The target is an XRE family transcriptional regulator from Comamonadaceae.

Target sequence: MDNLKTRILGMKTEERDQLASSAGTTRGLLNQIAFGGKQIELGLADCFVALLPGLTLDGIPLTERARRQAKVRASAKRRRPAVAEAEQGV

Starting nanobody, numbered sequentially along the chain: QVQLQESGGGLVQAGGSLRLSCAVSGSISSFVRLDWYRQAPGKQRELVASLMVLLPPYYADSVKGRFTITRDNAKNTVYLQMNSLKPEDTAVYYCHALRPDKDLQGEFIGYWGQGTQVTVSS

The two are predicted to dock like this:
Amino acid sequence: MDNLKTRILGMKTEERDQLASSAGTTRGLLNQIAFGGKQIELGLADCFVALLPGLTLDGIPLTERARRQAKVRASAKRRRPAVAEAEQGV
Amino acid sequence: QVQLQESGGGLVQAGGSLRLSCAVSGSISSFVRLDWYRQAPGKQRELVASLMVLLPPYYADSVKGRFTITRDNAKNTVYLQMNSLKPEDTAVYYCHALRPDKDLQGEFIGYWGQGTQVTVSS
């Protein structure tokens, strides 16, 4: 599994700009993640997981709050099917 | 309303090739991600190949060097060229597209095709 830092480090400038734009963030924040150890919240992390194939939340530097939120969400999913991927119900 | 229609599946001998097509009922240049997934009997659906604007294509390790994802913006079609096919590649293959728009939960809106069967015989 790749992690977000290594994915960003492997990108050219134009690719980082595209990722930032698609995720609704800035290249400056991507640099803080890759070089500065920046931790991010669950909303932005979910955007990166959706945009970058093969990436999971385990590969993202989450804040303490985001880690707790992810744990709660994972517990809730055991009670019903996942909706966003629609791999079963489309 | 977006519709995806896969075609090109079928029966092929191991070592053979197939090209899958996915016709999109809108402009494919408006999507942030275009993917092929597959699901073998009794297994979970898995990502096979993915295409984003300005990024190199992504491939699952099991298909690297054998499969190639491309798109034709003029025809609004995504392709999966599958070479050196193995029996392990037998699955229903699904086209998937992700729009930049987000739903009320903040998740990107995705669309799936109906799937096309690929069967690789020994």
């Amino acid at each position: 599994m790749d992690n977000l830092k290594t994915r960003i480090l492997g990108m050219k400038t134009e690719e980082r700009d595209q990722l930032a734009s698609s995720a609704g963030t800035t290249r400056g924040l991507l640099n803080q993640i890759a070089f500065g150890g920046k931790q991010i919240e669950l909303g932005l992390a979910d955007c990166f997981v959706a945009l970058l194939p093969g990436l999971t939340l385990d590969g993202i530097p989450l804040t303490e709050r985001a880690r707790r939120q992810a744990k709660v969400r994972a517990s809730a999913k055991r009670r019903r099917p996942a909706v966003a991927e629609a791999e079963q119900g489309v | 309303q977006v519709q995806l229609q896969e075609s090109g599946g079928g029966l092929v001998q191991a070592g053979g090739s197939l090209r899958l097509s996915c016709a999109v009922s809108g402009s494919i240049s408006s999507f942030v991600r275009l993917d092929w997934y597959r699901q073998a009997p009794g297994k979970q659906r898995e990502l096979v190949a993915s295409l984003m604007v300005l990024l190199p294509p992504y491939y699952a390790d099991s298909v690297k060097g054998r499969f190639t994802i491309t798109r034709d913006n003029a025809k609004n079609t995504v392709y999966l060229q599958m070479n050196s096919l193995k029996p392990e590649d037998t699955a229903v293959y699904y086209c998937h597209a992700l729009r930049p728009d987000k739903d009320l939960q903040g998740e990107f809106i995705g669309y799936w095709g109906q799937g096309t069967q690929v069967t690789v015989s020994s």

All structures and binding effects described here are inferred by computation, not observed in experiments.

Round 1 tests S50E/L98N. The binder's Ser50, in CDR2, rests against target Pro53, while Leu98, in CDR3, grazes target Ala50. S50E/L98N seems to diminish predicted affinity sharply, and the starting design remains the running best. No reliable pose emerges. A charge and an amide may both be poorly accommodated beside these nonpolar target residues.

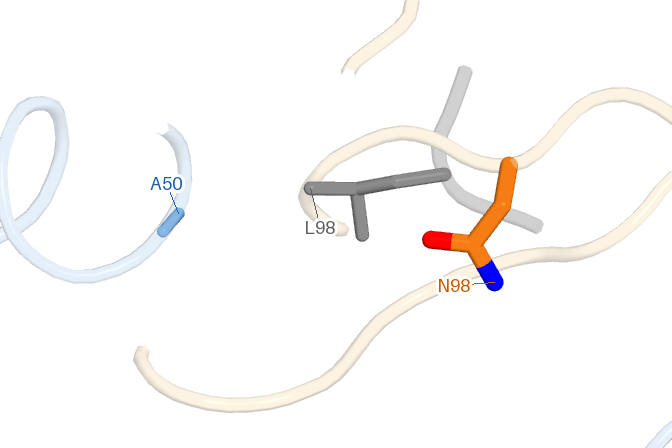
L98N near target Ala50, with the old side chain gray, the new one orange and the target's residues blue. These views use one predicted model apiece and draw its polar contacts as dashes; only those that persist from model to model count as bonds in the text.

Round 2 tests Y58W/F108Y. Tyr58 in CDR2 touches target Pro53 and Gly54, and Phe108 in CDR3 lies on target Cys47, Ala50 and Leu51. With Y58W/F108Y, the predicted affinity stays about where it was, so neither is kept. Trp58 touches only Pro53. Tyr108 retains the packing and hydrogen bonds to the target backbone at Ser22 and Ala84, with no net benefit for the pair.

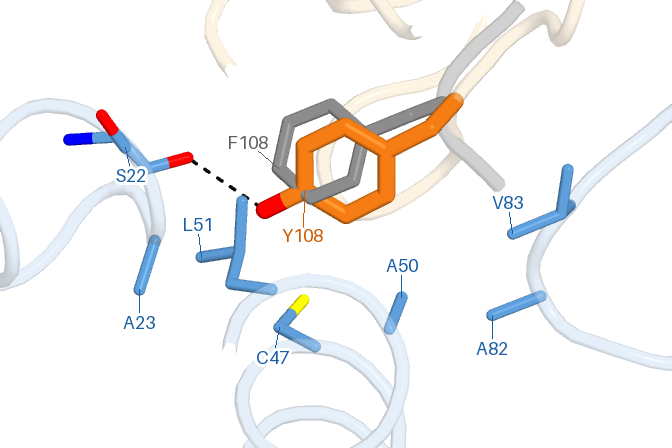
F108Y among target Ser22, Cys47, Ala50 and Leu51.

Round 3 changes CDR2 with M52F/V53L/L54I. Met52 contacts target Leu51, Val53 skims target Gln18, and Leu54 leans on that same glutamine. With M52F/V53L/L54I in place, predicted binding is much stronger than for the running best, and all three are adopted. Phe52 reaches target Leu19, Leu51 and Leu52, Leu53 settles against Gln18, and Ile54 spans Glu14, Glu15 and Gln18. An aromatic ring suits a cluster of leucines, and aliphatic groups can cover the carbon stems of polar helix residues. The gain plausibly reflects this broader packing, though it cannot be assigned to one substitution.

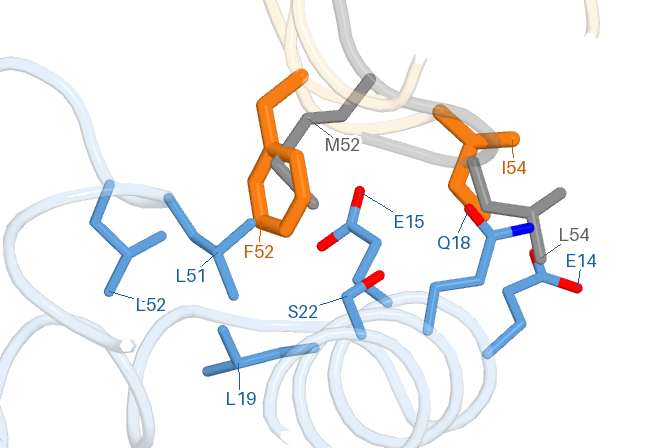
L54I and M52F against target Glu14, Glu15, Gln18, Leu19, Leu51 and Leu52.

Round 4 tests L55F/E107A. Leu55 in CDR2 touches target Glu15, and Glu107 in CDR3 brushes target Pro81, Ala82 and Val83. The L55F/E107A variant's modelled grip on the target is tighter than before, making it the running best. Phe55 covers Met11 as well as Glu15, Ala107 just reaches Ala82, and the binder's Phe52 picks up target Pro53. Packing a ring against methionine may help, as may removing a charge from beside a nonpolar segment.

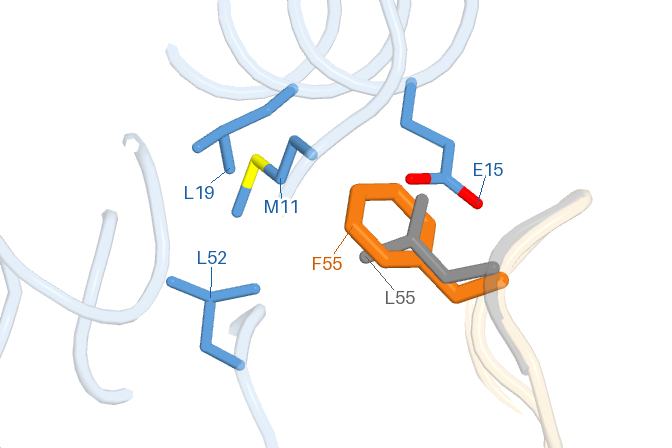
L55F beside target Met11 and Glu15.

Round 5 tests S50G/Y58A. Both original residues contact target Pro53, and Tyr58 also meets Gly54. In terms of predicted binding, S50G/Y58A makes the binder inferior to the running best and is discarded. Gly50 has no lasting contact, Ala58 keeps only Pro53, and the binder's Phe52 trades Pro53 for target Ser22. The smaller residues probably leave the proline less well covered.

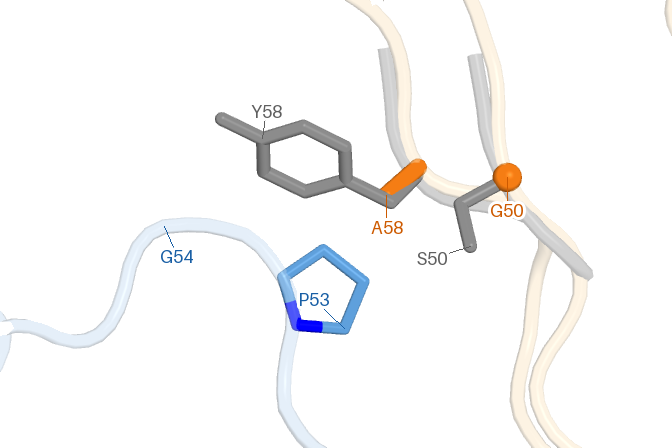
Y58A and S50G near target Pro53 and Gly54.

Round 6 tests V32N/F52L/Y111F. Val32 in CDR1 touches target Leu51, Phe52 contacts the leucine cluster and Pro53, and Tyr111 in CDR3 rests on target Ala86. What happens to computed binding with V32N/F52L/Y111F is that it goes down, so the running best stands. Asn32 hydrogen bonds to target Ser22 and Phe111 retains Ala86, but Leu52 loses Leu19 and Pro53. The new polar contact may not repay the lost hydrophobic packing.

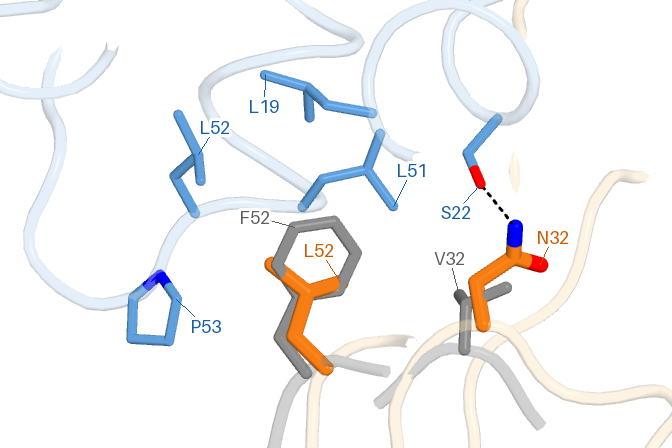
F52L and V32N near target Leu19, Ser22, Leu51 and Leu52.

Round 7 tests Y58S/F108V/I109L. Tyr58 covers target Pro53 and Gly54, and Ile109 touches target Ala86. Phe108 now contacts target Cys47, Ala50, Leu51 and Ala82, while its backbone pairs with Ala82 and Ala84. Y58S/F108V/I109L seems to weaken predicted affinity greatly and is dropped. Ser58 and Leu109 lose steady contact, and Val108 meets only Asp46 and Cys47, without the backbone pairing. Valine may be too short to reach Leu51, although the other losses could matter as much.

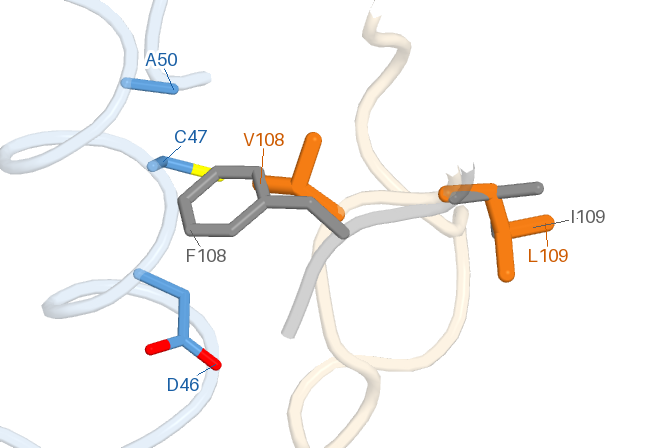
F108V and I109L near target Asp46, Cys47 and Ala50, with the old binder superimposed on the new pose.

Round 8 tests S50F/G110Y. Ser50 sits against target Pro53, and Gly110 in CDR3 forms backbone hydrogen bonds with target Ala84 and Ala86. With S50F/G110Y, the predicted affinity falls steeply, and the pair is rejected. The complex cannot be modelled reliably. Large rings replace small residues at two close approaches, so crowding is a reasonable guess.

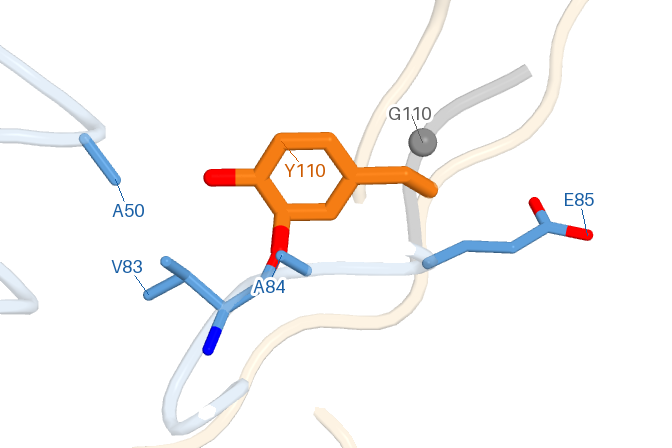
G110Y near target Val83, Ala84 and Glu85.

Round 9 tests V32I/R33Y/L53F. Val32 touches target Leu51 and Leu53 touches target Gln18. Arg33 in CDR1 hydrogen bonds to the backbone of target Ala50 and lies against Leu51 and Pro53. With V32I/R33Y/L53F in place, modelled binding is far weaker than for the running best, which is retained. There is no dependable pose to interpret. Tyrosine may be unable to replace arginine's flexible hydrogen bond donor, or the added bulk may not fit.

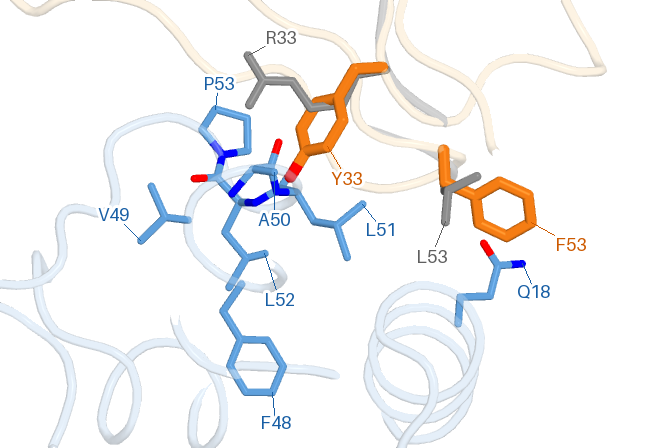
R33Y and L53F near target Gln18, Ala50, Leu51 and Pro53, with the variant superimposed on the earlier pose.

Round 10 tests F52Y/F108V. Both phenylalanines contact target Leu51, with Phe52 also reaching Leu19, Leu52 and Pro53, and Phe108 reaching Cys47, Ala50 and Ala82. The F52Y/F108V variant's predicted grip is much looser than before, and it is set aside. The binder shifts: Tyr52 keeps only Leu51 and Pro53, Val108 keeps only Cys47, and Arg33 loses its hydrogen bond. A hydroxyl among leucines and a shortened side chain at 108 could each unsettle the interface.

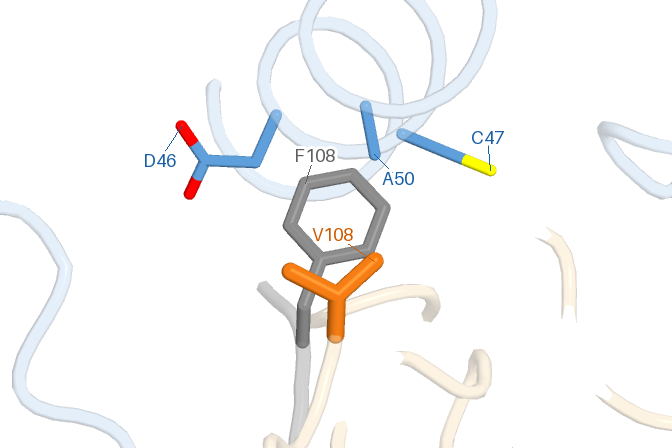
F108V near target Asp46, Cys47 and Ala50, with the old binder superimposed on the new pose.

Round 11 tests P56Y/L98V. Pro56 in CDR2 grazes target Glu15, and Leu98 now touches target Val83. In terms of expected binding, P56Y/L98V leaves the binder far inferior to the running best and is not kept. The new residues have the same partners as the old, so their contacts do not explain the result. Neighboring Ile54 and Phe52 lose target Glu14 and Pro53, respectively, suggesting that the proline may help shape the loop.

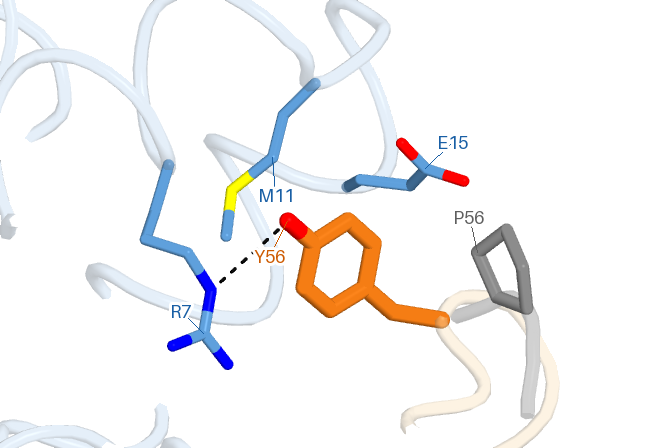
P56Y near target Arg7, Met11 and Glu15.

Round 12 changes CDR3 with G106H/F108L. Gly106 only skims target Cys47 and Ala82, while Phe108 lies on Cys47, Ala50, Leu51 and Ala82. What happens to predicted binding with G106H/F108L is that it goes up, and this variant becomes the running best. His106 hydrogen bonds to the backbone of target Ala23 and packs against Leu44. Leu108 contacts Cys47, Leu51 and Val83 and preserves the backbone pairing. Elsewhere, the binder's Val32 and Phe52 meet target Ser22, and Arg33 gains a hydrogen bond to the Leu51 backbone. Histidine probably fills unused space, while leucine retains the reach that valine lacks, but their contributions are not separated.

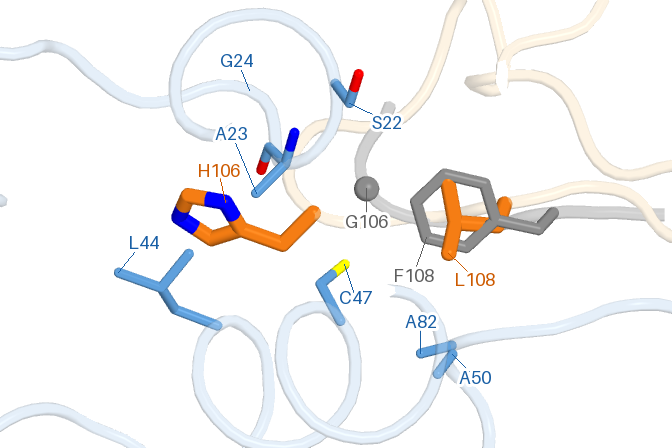
F108L and G106H among target Ala23, Leu44, Cys47 and Ala82.

Round 13 tests R33K/F52M/L53P. Arg33 binds the backbone of target Ala50 and Leu51, Phe52 covers the leucine cluster and Ser22, and Leu53 touches target Gln18. R33K/F52M/L53P seems to leave predicted affinity roughly intact and is not adopted. Lys33 keeps the Ala50 bond and Pro53 of the binder keeps Gln18, but Met52 touches only Leu51. New contacts, from Phe55 to target Gln18 and Leu98 to target Ala50, may compensate. Phenylalanine at 52 is thus apparently not indispensable.

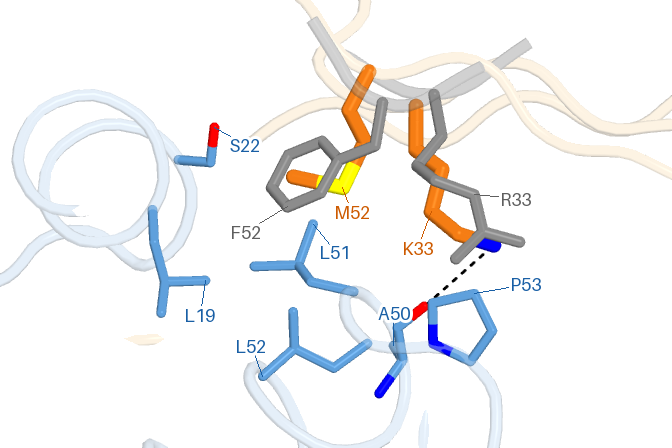
F52M and R33K near target Leu19, Ser22, Ala50 and Leu51.

Round 14 tests L53F/L108N/I109L. Leu53 contacts target Gln18, Leu108 sits among target Cys47, Leu51 and Val83, and Ile109 brushes target Ala84. With L53F/L108N/I109L, the computed affinity drops sharply, and the running best is unchanged. No credible pose is found. Asparagine is a likely mismatch for the hydrophobic site, although the other two substitutions have also appeared in much weaker predicted binders.

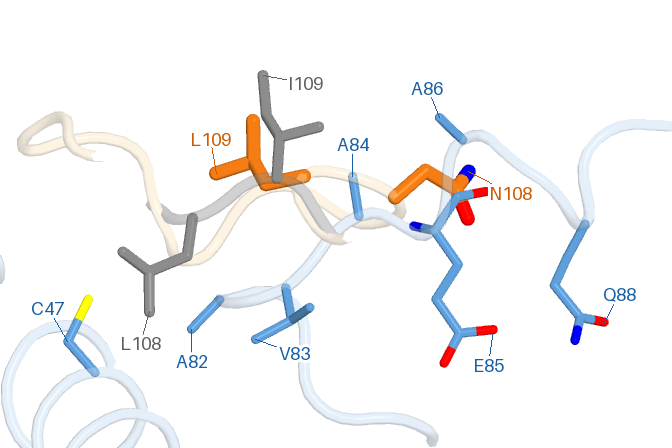
L108N and I109L near target Cys47 and Ala82 through Ala86, with the variant superimposed on the earlier pose.

Round 15 tests F52M/L53N/G110A. Phe52 covers the target's leucine cluster and Ser22, Leu53 meets Gln18, and Gly110 pairs with Ala84 and Ala86. With F52M/L53N/G110A in place, predicted binding is weaker than for the running best, so none is kept. Met52 retains Leu19 and Leu51, Asn53 hydrogen bonds to Gln18, and Ala110 preserves the pairing. Since Met52 is tolerated in round 13, the polar residue at 53 or the added methyl at 110 may be responsible, but the contacts do not settle this.

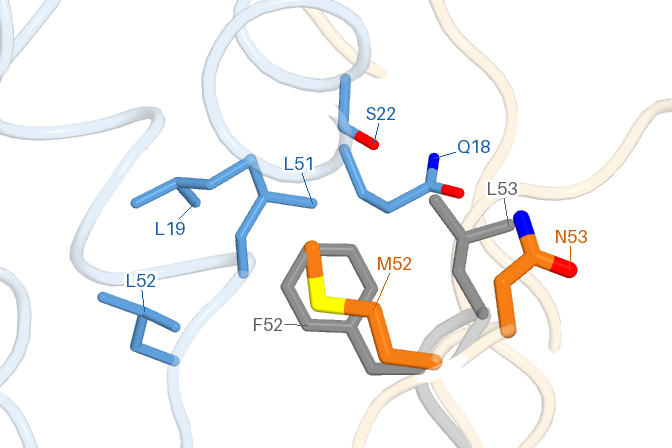
F52M and L53N near target Gln18, Leu19 and Leu51.

Round 16 tests F52T/L53Q/P56R. Phe52 lies on the leucine cluster, Leu53 rests on target Gln18, and Pro56 lightly touches target Glu15. The F52T/L53Q/P56R variant's expected grip is far looser than before, and it is discarded. Thr52 and Arg56 find no steady partner, and Gln53 merely grazes Gln18. These polar residues probably strip CDR2 of its hydrophobic hold, and arginine forms no salt bridge with Glu15 in return.

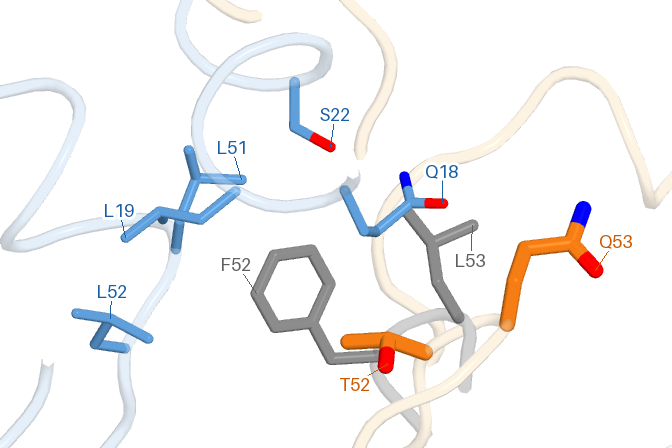
F52T and L53Q near target Gln18, Leu19, Leu51 and Leu52.

Round 17 tests F52Y/Y111W. Phe52 contacts target Leu19, Ser22, Leu51 and Leu52, and Tyr111 contacts target Ala86. In terms of modelled binding, F52Y/Y111W puts the binder well below the running best and is rejected. Trp111 keeps Ala86, whereas Tyr52 touches only Leu51 and Pro53, and the binder's Phe55 moves onto target Leu52 and Pro53. The same rearrangement in round 10 suggests that the hydroxyl keeps the ring out of the leucine cluster.

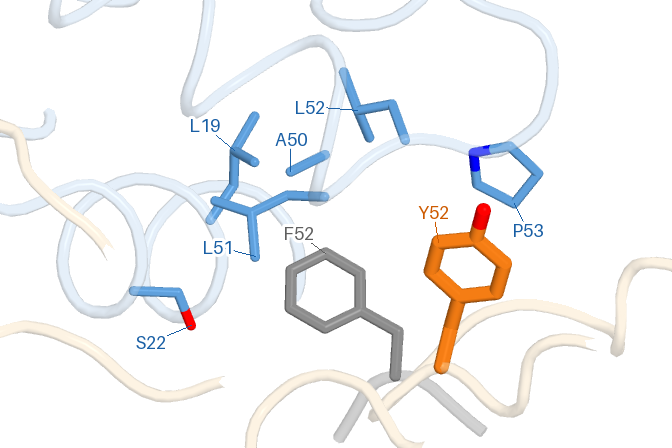
F52Y near target Leu19, Leu51, Leu52 and Pro53.

Round 18 tests L108K/Y111R. Leu108 packs against target Cys47, Leu51 and Val83, and Tyr111 against target Ala86. What happens to predicted binding with L108K/Y111R is that it goes down steeply, and neither is kept. Both new residues lack steady contact with the target, probably because these nonpolar surfaces cannot repay the cost of burying a charge.

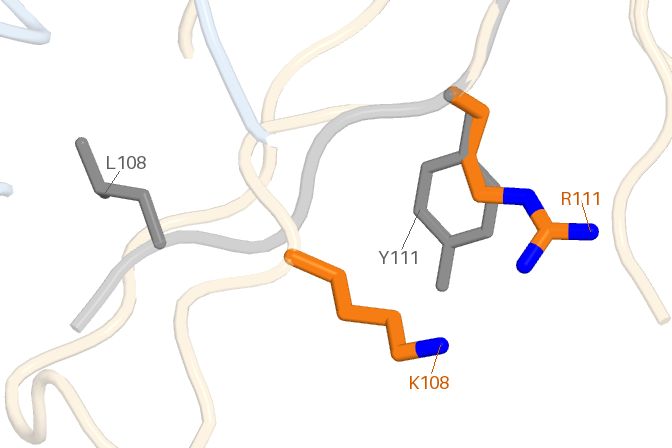
L108K and Y111R, with the old binder superimposed on the new pose and no target residue close enough to draw.

The best design overall comes from round 12 and carries M52F/V53L/L54I/L55F/G106H/E107A/F108L. It is predicted to bind much better than the starting design, with a confidently modelled interface.

Final sequence: QVQLQESGGGLVQAGGSLRLSCAVSGSISSFVRLDWYRQAPGKQRELVASLFLIFPPYYADSVKGRFTITRDNAKNTVYLQMNSLKPEDTAVYYCHALRPDKDLQHALIGYWGQGTQVTVSS

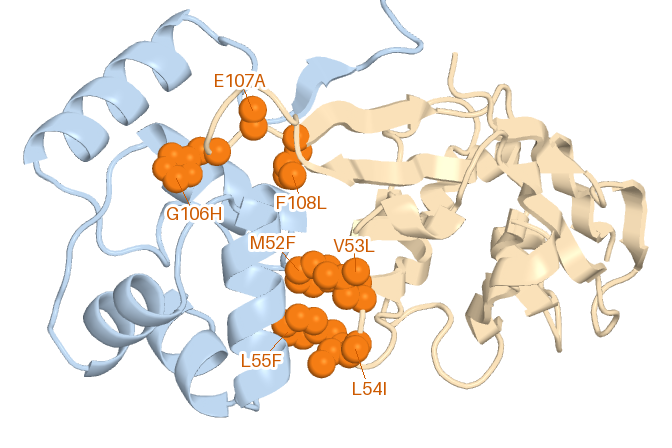
The final complex, with the target pale blue, the binder pale orange and the side chains that differ from the start as orange spheres.

For this target, the predictions favor hydrophobic packing supported by hydrogen bonds to the backbone. In CDR2, they favor phenylalanine at 52 for target Leu19, Leu51 and Leu52, with methionine tolerated in one combination. Leu53, Ile54 and Phe55 cover the target from Met11 to Gln18, and an aromatic residue at 58 covers target Pro53. In CDR1, arginine or possibly lysine at 33 supplies a donor for the backbone of target Ala50.

In CDR3, the predictions favor histidine at 106 near target Ala23 and Leu44, alanine at 107, and leucine or an aromatic ring at 108 against target Cys47 and Leu51. The backbones of 108 and Gly110 should stay paired with the target from Ala82 to Ala86.

The predictions disfavor tyrosine or threonine at 52, phenylalanine or an amide at 53, short or charged side chains at 108, bulk at 50 or 110, and loss of Pro56 or the ring at 58. Because every substitution is tested in combination, these preferences are firmest where a pattern recurs, as with tyrosine at 52 and valine at 108.